The binding site on this target, an HTH merR-type domain-containing protein from Lentilactobacillus, sets a mixed chemical problem. Greasy side chains such as I12, L17, F19, I27, L59, F63 and F66 need to be covered by something equally greasy, yet arginines, including R70, R96 and R100, sit among them and carry positive charge that favors polar or acidic partners. A binder has to satisfy both without putting the wrong chemistry in the wrong place. No protein described here was made or tested; the structures and the binding outcomes alike are computed.

Target sequence: MMTDFSPDESFIDTNKLIFGIGQVQQITGVSGRQLRYWEAQKYISPLDQKKGVSRQYSLRTLFLIFHINRFIEQGFTLQAAVDHAQKFDAQIPALRKFLRGQLKGVTISDDKTLLDFGYLNHHHDKHVYGVIDQGGETSFEIKDVASQSH

The starting binder is a 63-residue minibinder with three helices. Helix 1 lies along the greasy patch, helix 2 carries acids toward the arginines as well as greasy residues, and helix 3 reaches the strand residues I108, T113 and I132.

Starting binder sequence: DNKDPSFELLFEVLKKTVKKNNLTPEQKIDFIIEVLSFIIFGEQSPPAFAIAFLKFLESILEN

Backbone model:
């Protein structure tokens, strides 16, 4: 008989994940001068600007900064990079809800990682996997299940 | 220059956060989903990021 339930089960608290400006610079490769400029332009916002302590950034803002920089490296103007990154950022809650509903599991092997998305539609004849290979390439695979008619 | 140490630093912080907060399996999946949206919907990820992410997944999912 097991009594291992936890009465203090809490939802994930990613909002408590904070990064200092030095960590953000190291992780993203974006200089502190650029970060202050982007903040002044309201492209990004640090956490709790009214604390009176050094600037801190959420995990979500860290990824926003990363995306802006990646688009700039791809040749986008700053404005276009910001627009793309902010549009993506605004879609994260919907994407998270979708993935939470559809992602059934993760399998890790030496060659690749499989993201199990379950059955395609209501037919249960095809199984959908997301694939991340060792080189970081991403793709989808659809595998037939024995119930498929040929 | 040191892109691998930068991504390694990110995932080390994330790994420590997962362990420090005693996340449930569902909370770990939520955490992974947020990181996944960076990979799945962004531009082509650098190889160093993908490698660090895969090691991170292995570390937190195996316990």
């Amino acid at each position: 008989m097991m009594t291992d339930f936890s009465p203090d089960e809490s939802f994930i608290d990613t909002n408590k994940l904070i990064f200092g400006i030095g960590q953000v610079q190291q992780i993203t490769g974006v200089s502190g001068r650029q970060l202050r400029y982007w903040e002044a332009q309201k492209y990004i916002s640090p956490l709790d600007q009214k604390k009176g302590v050094s600037r801190q950034y959420s995990l979500r803002t860290l990824f926003l900064i990363f995306h802006i920089n990646r688009f700039i490296e791809q040749g986008f103007t700053l404005q276009a990079a910001v627009d793309h990154a902010q549009k993506f950022d605004a879609q994260i809650p919907a994407l998270r809800k979708f993935l939470r509903g559809q992602l059934k599991g993760v399998t890790i092997s030496d060659d690749k990682t499989l993201l199990d998305f379950g059955y395609l539609n209501h037919h249960h004849d095809k199984h959908v996997y997301g694939v991340i290979d060792q080189g970081g390439e991403t793709s989808f695979e659809i595998k037939d299940v024995a119930s498929q008619s040929h | 220059d040191n892109k691998d140490p930068s991504f390694e630093l990110l995932f080390e912080v994330l790994k420590k956060t997962v362990k420090k907060n005693n996340l449930t399996p569902e909370q770990k999946i939520d955490f992974i989903i947020e990181v996944l949206s960076f990979i799945i919907f962004g531009e082509q990820s650098p190889p160093a990021f993908a490698i660090a992410f895969l090691k991170f997944l292995e570390s937190i999912l195996e316990n």

The first variant carried T17F, in helix 1 of the binder. It was predicted to improve binding by a large margin. T17 had rested against the target's L17; F17 kept that contact and added I12 and K16. The likely reason is size: an aromatic ring covers more greasy surface than a threonine can. T17F entered the baseline.

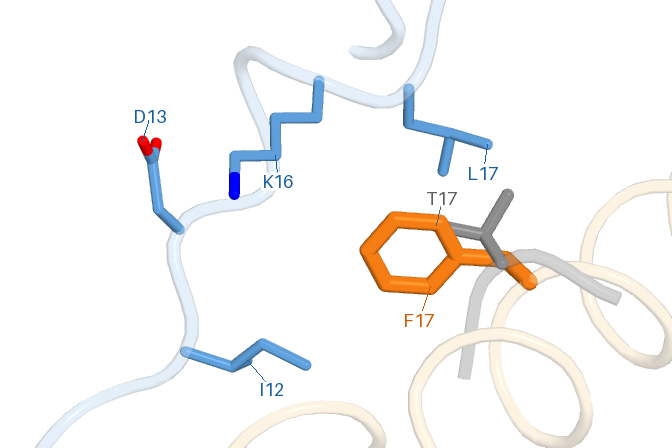
T17F in close-up, with the old side chain gray, the new one orange and target residues I12, D13, K16 and L17 blue. Each close-up shows one of several predicted models, with close polar atoms joined by dashes; the text counts only contacts that most of the models share.

Next came K3Q/E43R, two loop edits. Predicted binding was much reduced. In the baseline K3 only grazed the target's G29, and E43 only grazed R70 and Q74; neither replacement held a steady contact. Arginine at 43 puts positive charge near R70, which may have contributed, but the edits came together and their effects can't be separated. The baseline stayed as it was.

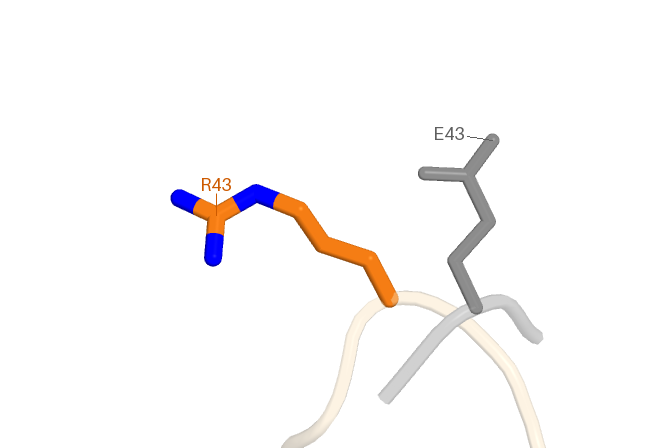
E43R in close-up, with the old binder laid onto the new pose and no target residue close enough to be drawn.

P47K changed the first residue of helix 3. This variant was less likely to bind, by the model. P47 had only lightly touched G135, whereas K47 formed a salt bridge with the target's E137. Elsewhere, binder L23 lost I12 and the D30 side chain lost its hydrogen bond to the backbone of I12. One new charge pair probably did not make up for those losses, though why they followed from an edit at 47 is unclear. P47 was kept.

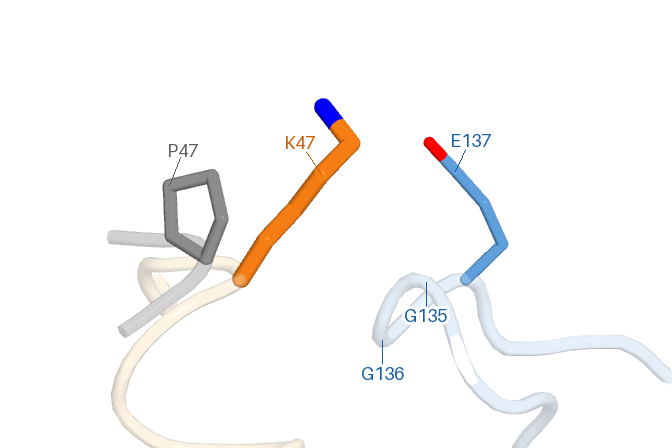
P47K in close-up, beside target residues G135, G136 and E137.

I40P fell in the loop after helix 2. Predicted binding was essentially unchanged. I40 had rested on the target's H67, F71 and F88; P40 kept H67 and F88 but not F71, and the backbone hydrogen bond from Q44 to R70 disappeared. Proline is also nonpolar, which may be why the exchange cost so little. The baseline kept I40.

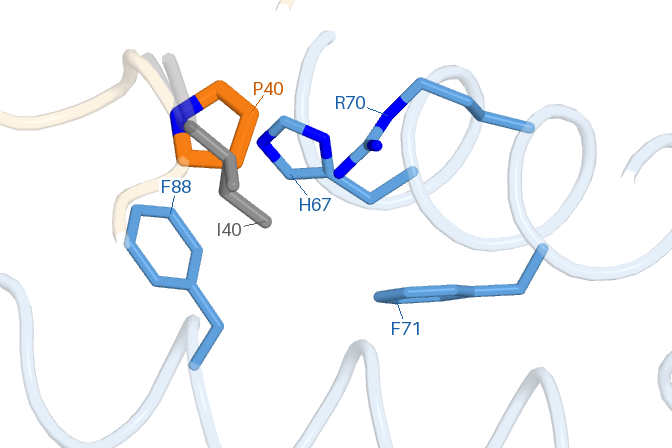
I40P in close-up, beside target residues H67, R70, F71 and F88.

P46N changed the loop just before helix 3. The calculation disfavored it. P46 had lain against the target's R70, and N46 scarcely reached it. The neighboring F41 gained F88, Q91 and L95, but I40 lost H67 and F88, and Q44 lost its backbone hydrogen bond to R70. A small polar side chain probably offers less nonpolar surface here than proline does. P46 stayed.

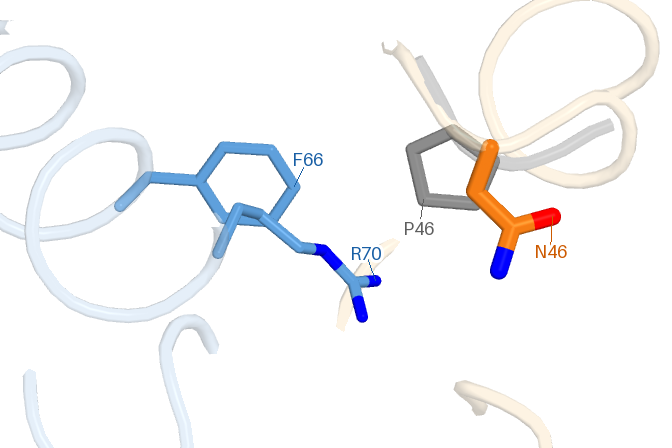
P46N in close-up, beside target residues F66 and R70.

L9Y/L61Y put tyrosines in helix 1 and helix 3. Together they were predicted to impair binding. Y9 kept the Q26 and I27 contacts of L9 and added a hydrogen bond to the target's Q23; Y61 kept V106 but lost I108. Binder residues L23 and P46 also lost their contacts with I12 and R70. The larger, more polar tyrosines may fit less well, but the pair does not show which one mattered. Both leucines remained.

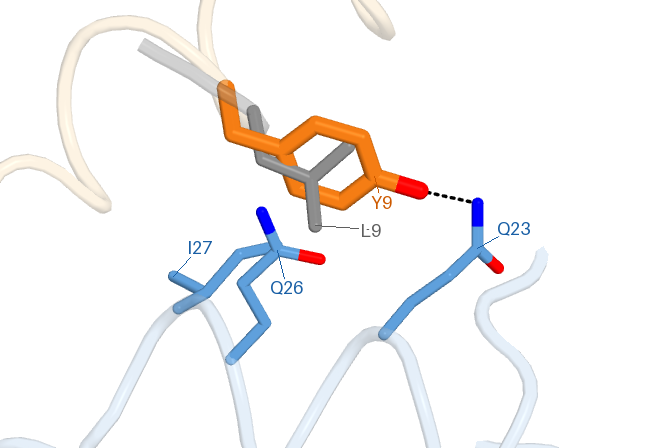
L9Y in close-up, beside target residues Q23, Q26 and I27.

F31W enlarged an aromatic residue in helix 2. Predicted binding was reduced. F31 had packed against the target's I12, T14 and L17; W31 held I12 and L17, exchanged T14 for L59, and was accompanied by loss of the D30 hydrogen bond to the backbone of I12. Tryptophan's extra bulk is the plausible culprit, since both side chains are aromatic. The baseline kept F31.

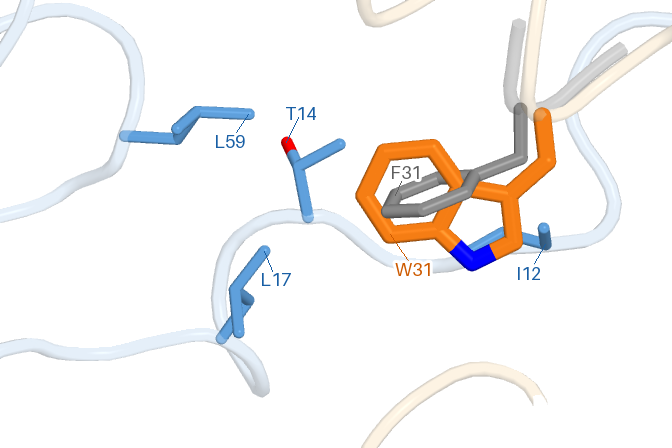
F31W in close-up, beside target residues I12, T14, L17 and L59.

A50T, in helix 3, made a small side chain slightly larger and more polar. The model gave it about the same chance of binding. Both A50 and T50 rested against the target's G136, and the only loss listed was F17's contact with K16. The site probably has room for this modest change. A50 stayed in the baseline.

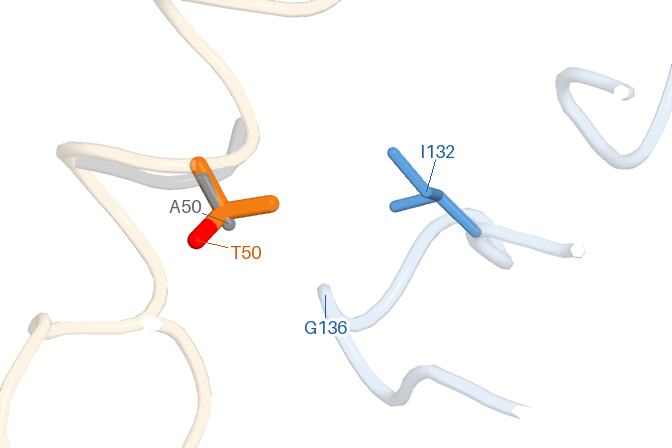
A50T in close-up, beside target residues I132 and G136.

D30S/E58P altered helix 2 and helix 3. This variant was strongly disfavored by the calculation. D30 had made a salt bridge with the target's R100, a side-chain hydrogen bond to the backbone of I12, and contacts with F11 and I12; S30 retained only a hydrogen bond to R100. P58 did lie against I108, which E58 had only brushed. Serine carries no charge to pair with arginine, and proline tends to disrupt helices, so either edit could have done the harm. Neither was carried forward.

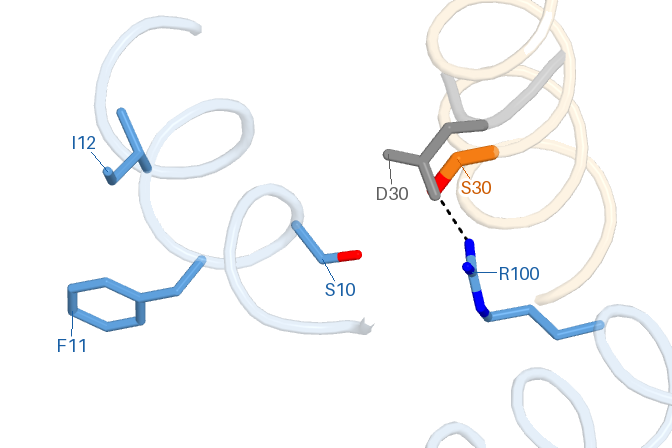
D30S in close-up, beside target residues S10, F11, I12 and R100.

L10I exchanged one greasy residue of helix 1 for another of the same size. It was less likely to bind, by the model. L10 had packed against the target's F19 and I27; I10 kept I27, lost F19 and picked up F63 and F66. Because the greasiness barely differs, the side chain's shape is the likelier issue. L10 was retained.

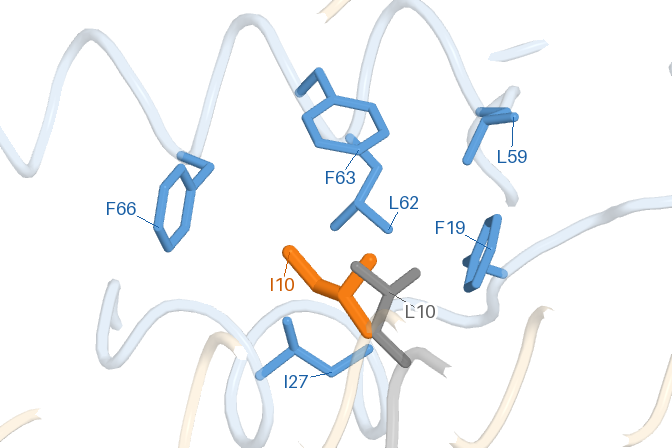
L10I in close-up, beside target residues F19, I27, L59, L62, F63 and F66.

D1S/L9K joined an edit at the loose N-terminus to one in helix 1. Predicted binding was reduced. Neither D1 nor S1 held a steady contact. K9 still lay along the target's Q26 and I27, as L9 had, while I40 lost H67 and F88. A charged lysine probably suits the greasy side of I27 less well than leucine, although D1S was changed at the same time. The baseline kept D1 and L9.

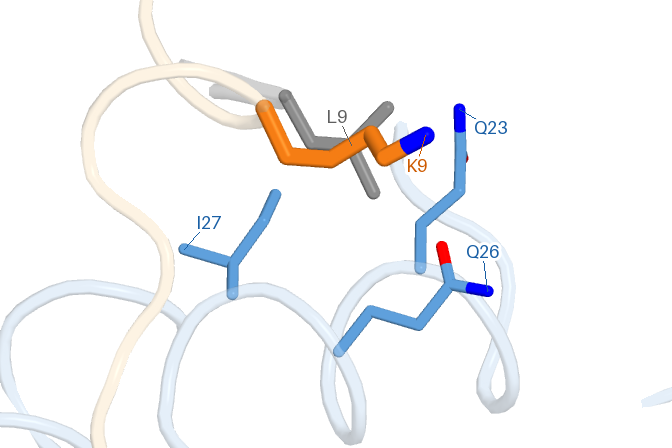
L9K in close-up, beside target residues Q23, Q26 and I27.

K3Q/I51V paired a loop edit with a slight trimming in helix 3. The pair was predicted to impair binding. Q3 brushed the target's Q26 instead of G29, and V51, like I51, just reached Q134. More was lost at a distance: D30's hydrogen bond to the backbone of I12 and Q44's backbone hydrogen bond to R70. These contacts do not reveal which edit was responsible. K3 and I51 stayed.

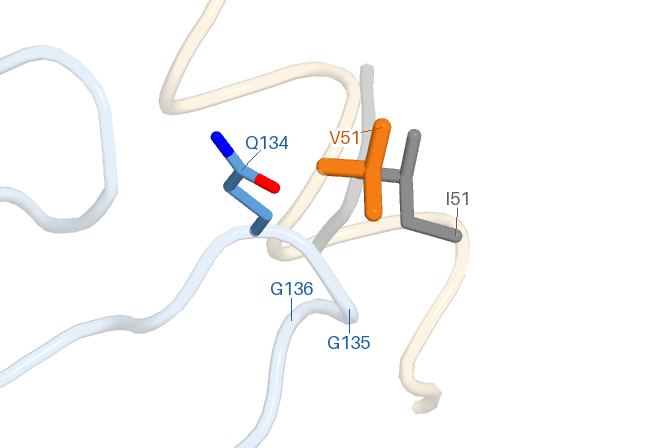
I51V in close-up, beside target residues Q134, G135 and G136.

E43K reversed the charge at loop position 43, this time as a single edit. Predicted binding was unchanged, or close to it. E43 had only grazed the target's R70 and Q74; K43 made a hydrogen bond to Q74 through its backbone, which does not depend on the side chain's charge. That may be why the reversal was tolerated. The baseline kept E43.

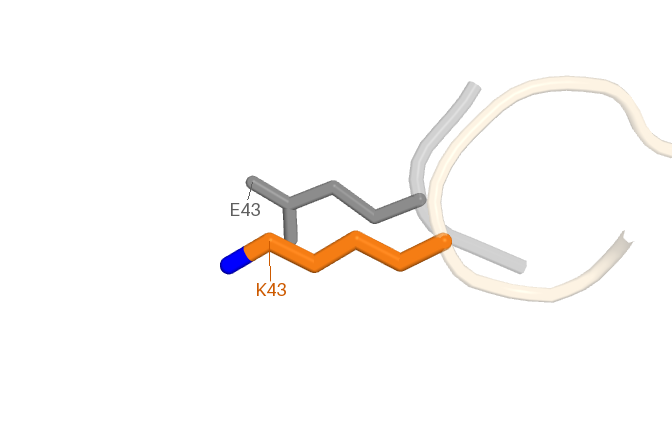
E43K in close-up, with no target residue close enough to be drawn.

D30E kept the acid in helix 2 but lengthened its side chain by one carbon. The calculation disfavored it. E30 held the salt bridge with the target's R100, yet lost the hydrogen bond to the backbone of I12 and the contacts with F11 and I12. Charge alone therefore seems not to be enough; the shorter acid probably fits better. D30 remained.

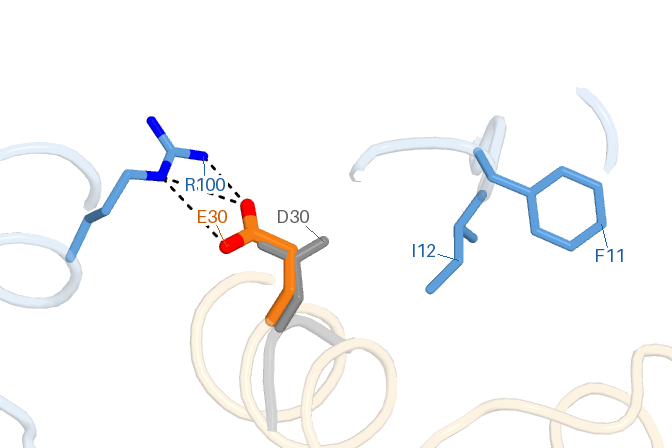
D30E in close-up, beside target residues F11, I12 and R100.

L10W placed a large aromatic residue in helix 1. Predicted binding was much reduced. W10 kept the target's I27, lost F19, and gained L59, L62 and F63, while D30 lost its hydrogen bond to the backbone of I12 and I40 lost H67. More greasy contact at position 10 did not help, probably because tryptophan is too bulky there. L10 was kept again.

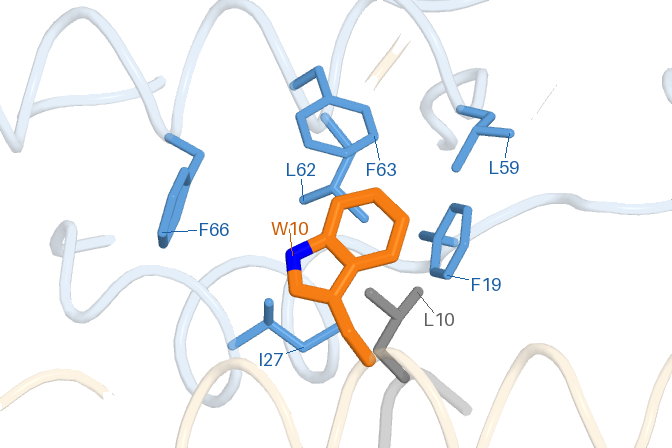
L10W in close-up, beside target residues F19, I27, L59, L62, F63 and F66.

L23Q/I33F changed the loop between helices 1 and 2 and a residue in helix 2. Together they were far less likely to bind, by the model. Q23 still touched the target's I12. F33 kept R100 and L103 but exchanged L99 for M2, and D30 again lost its hydrogen bond to the backbone of I12. A polar residue against I12 and a bulkier one at 33 are both plausible causes, and the pair cannot separate them. Neither edit was kept.

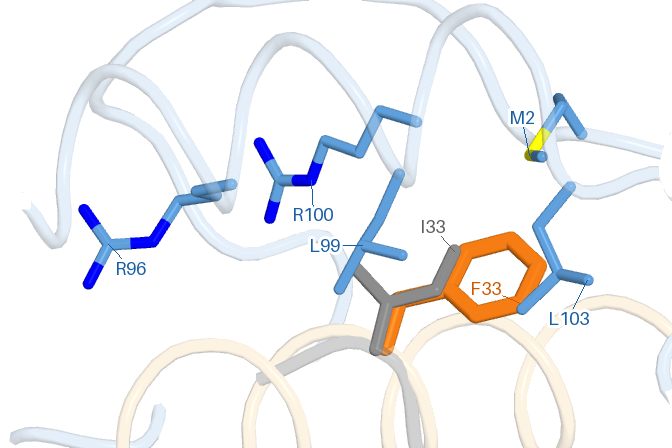
I33F in close-up, beside target residues M2, R96, L99, R100 and L103.

E34N removed an acid from helix 2. It was predicted to improve binding. E34 had formed salt bridges with the target's R96 and R100 and a hydrogen bond to T14; N34 kept contact with T14 and hydrogen-bonded to R96. Giving up two charge pairs would not be expected to help, and the contacts do not explain the gain. N34 entered the baseline.

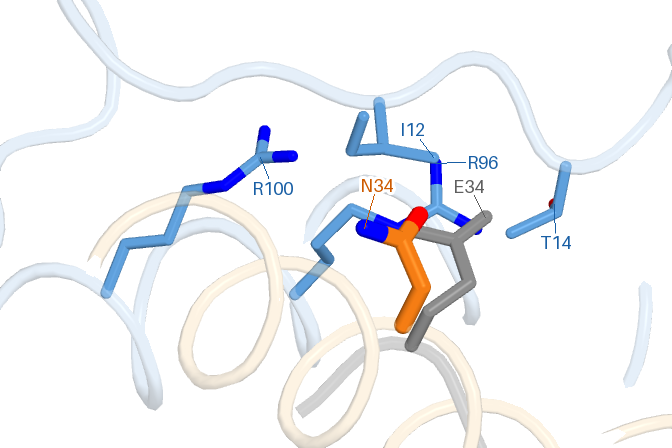
E34N in close-up, beside target residues I12, T14, R96 and R100.

N34E/Q44G restored the acid at 34 and put glycine in the loop at 44. The calculation favored this variant over the baseline. E34 regained its hydrogen bond to the target's T14 and lay against R96. Q44 had hydrogen-bonded to R70 and Q74 and rested on F71; G44 instead made a backbone hydrogen bond to H67, as did I40. Glycine's flexibility may let the loop settle closer, but the two edits came together, so neither can claim the gain. Both were carried forward.

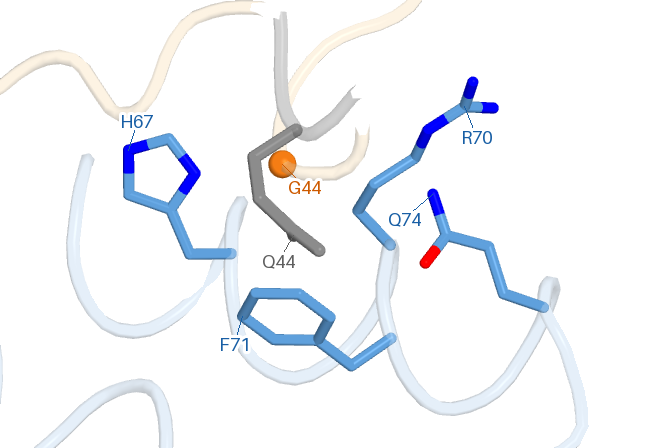
Q44G in close-up, beside target residues H67, R70, F71 and Q74.

F38E put an acid near the end of helix 2. Predicted binding was greatly reduced. F38 had packed against the target's L59, R60, F63 and I92; E38 kept R60 and F63 and gained a salt bridge with R96, but it also came near the like-charged D89. A charged group probably pays too much to sit in this greasy pocket, salt bridge or not. The baseline kept F38.

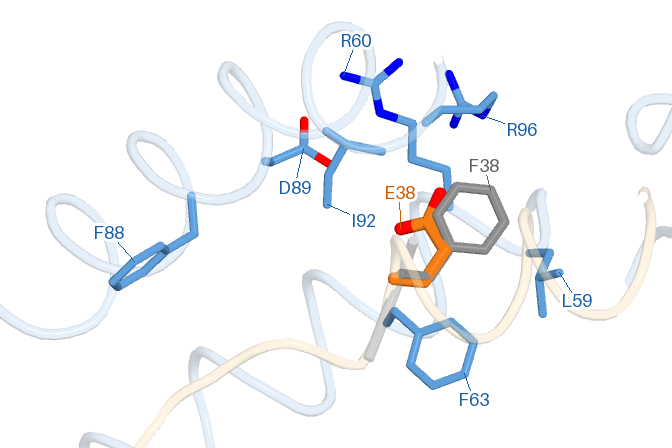
F38E in close-up, beside target residues L59, R60, F63, F88, D89, I92 and R96.

The best design overall was therefore the baseline that F38E failed to displace. It differs from the start by T17F and Q44G, with E34 back in place, and is predicted to bind far better than the start.

Final binder sequence: DNKDPSFELLFEVLKKFVKKNNLTPEQKIDFIIEVLSFIIFGEGSPPAFAIAFLKFLESILEN

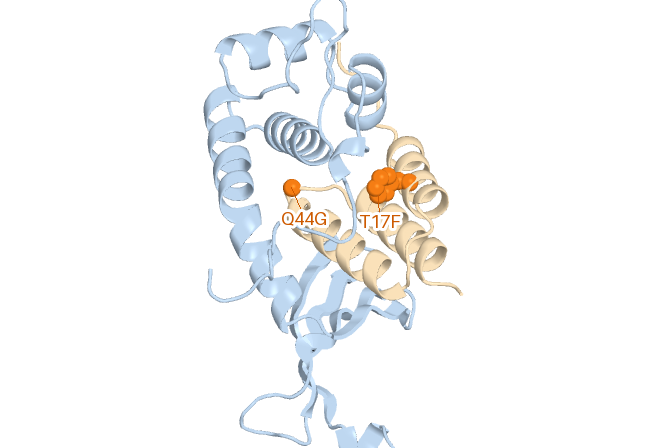
The whole final complex, with the target pale blue, the binder pale orange, and the side chains that differ from the start shown as orange spheres.

What the predictions favor is a greasy helix 1 facing I12, L17, F19 and I27 of the target. Position 17 wants a large aromatic. Position 10 wants leucine specifically, since both isoleucine and tryptophan did worse. Leucine at 9 also looks preferable to tyrosine or lysine, though each of those was tried alongside another edit.

In helix 2, phenylalanine suits positions 31 and 38: tryptophan was worse at 31, and an acid was much worse at 38. Position 30 wants aspartate, which can reach both R100 and the backbone of I12; glutamate kept only the first. Position 34 is less settled, because asparagine helped once and glutamate then returned in a better design that also gained G44.

In the loop and at the start of helix 3, prolines at 46 and 47 are favored over asparagine and lysine. Glycine at 44 is promising but was never isolated. Positions 40, 43 and 50 tolerated proline, lysine and threonine respectively, so they are gentler places to vary. The main things to avoid are charge in the greasy pocket around F63, extra bulk at 10 or 31, and trading away D30's contacts for a new salt bridge elsewhere.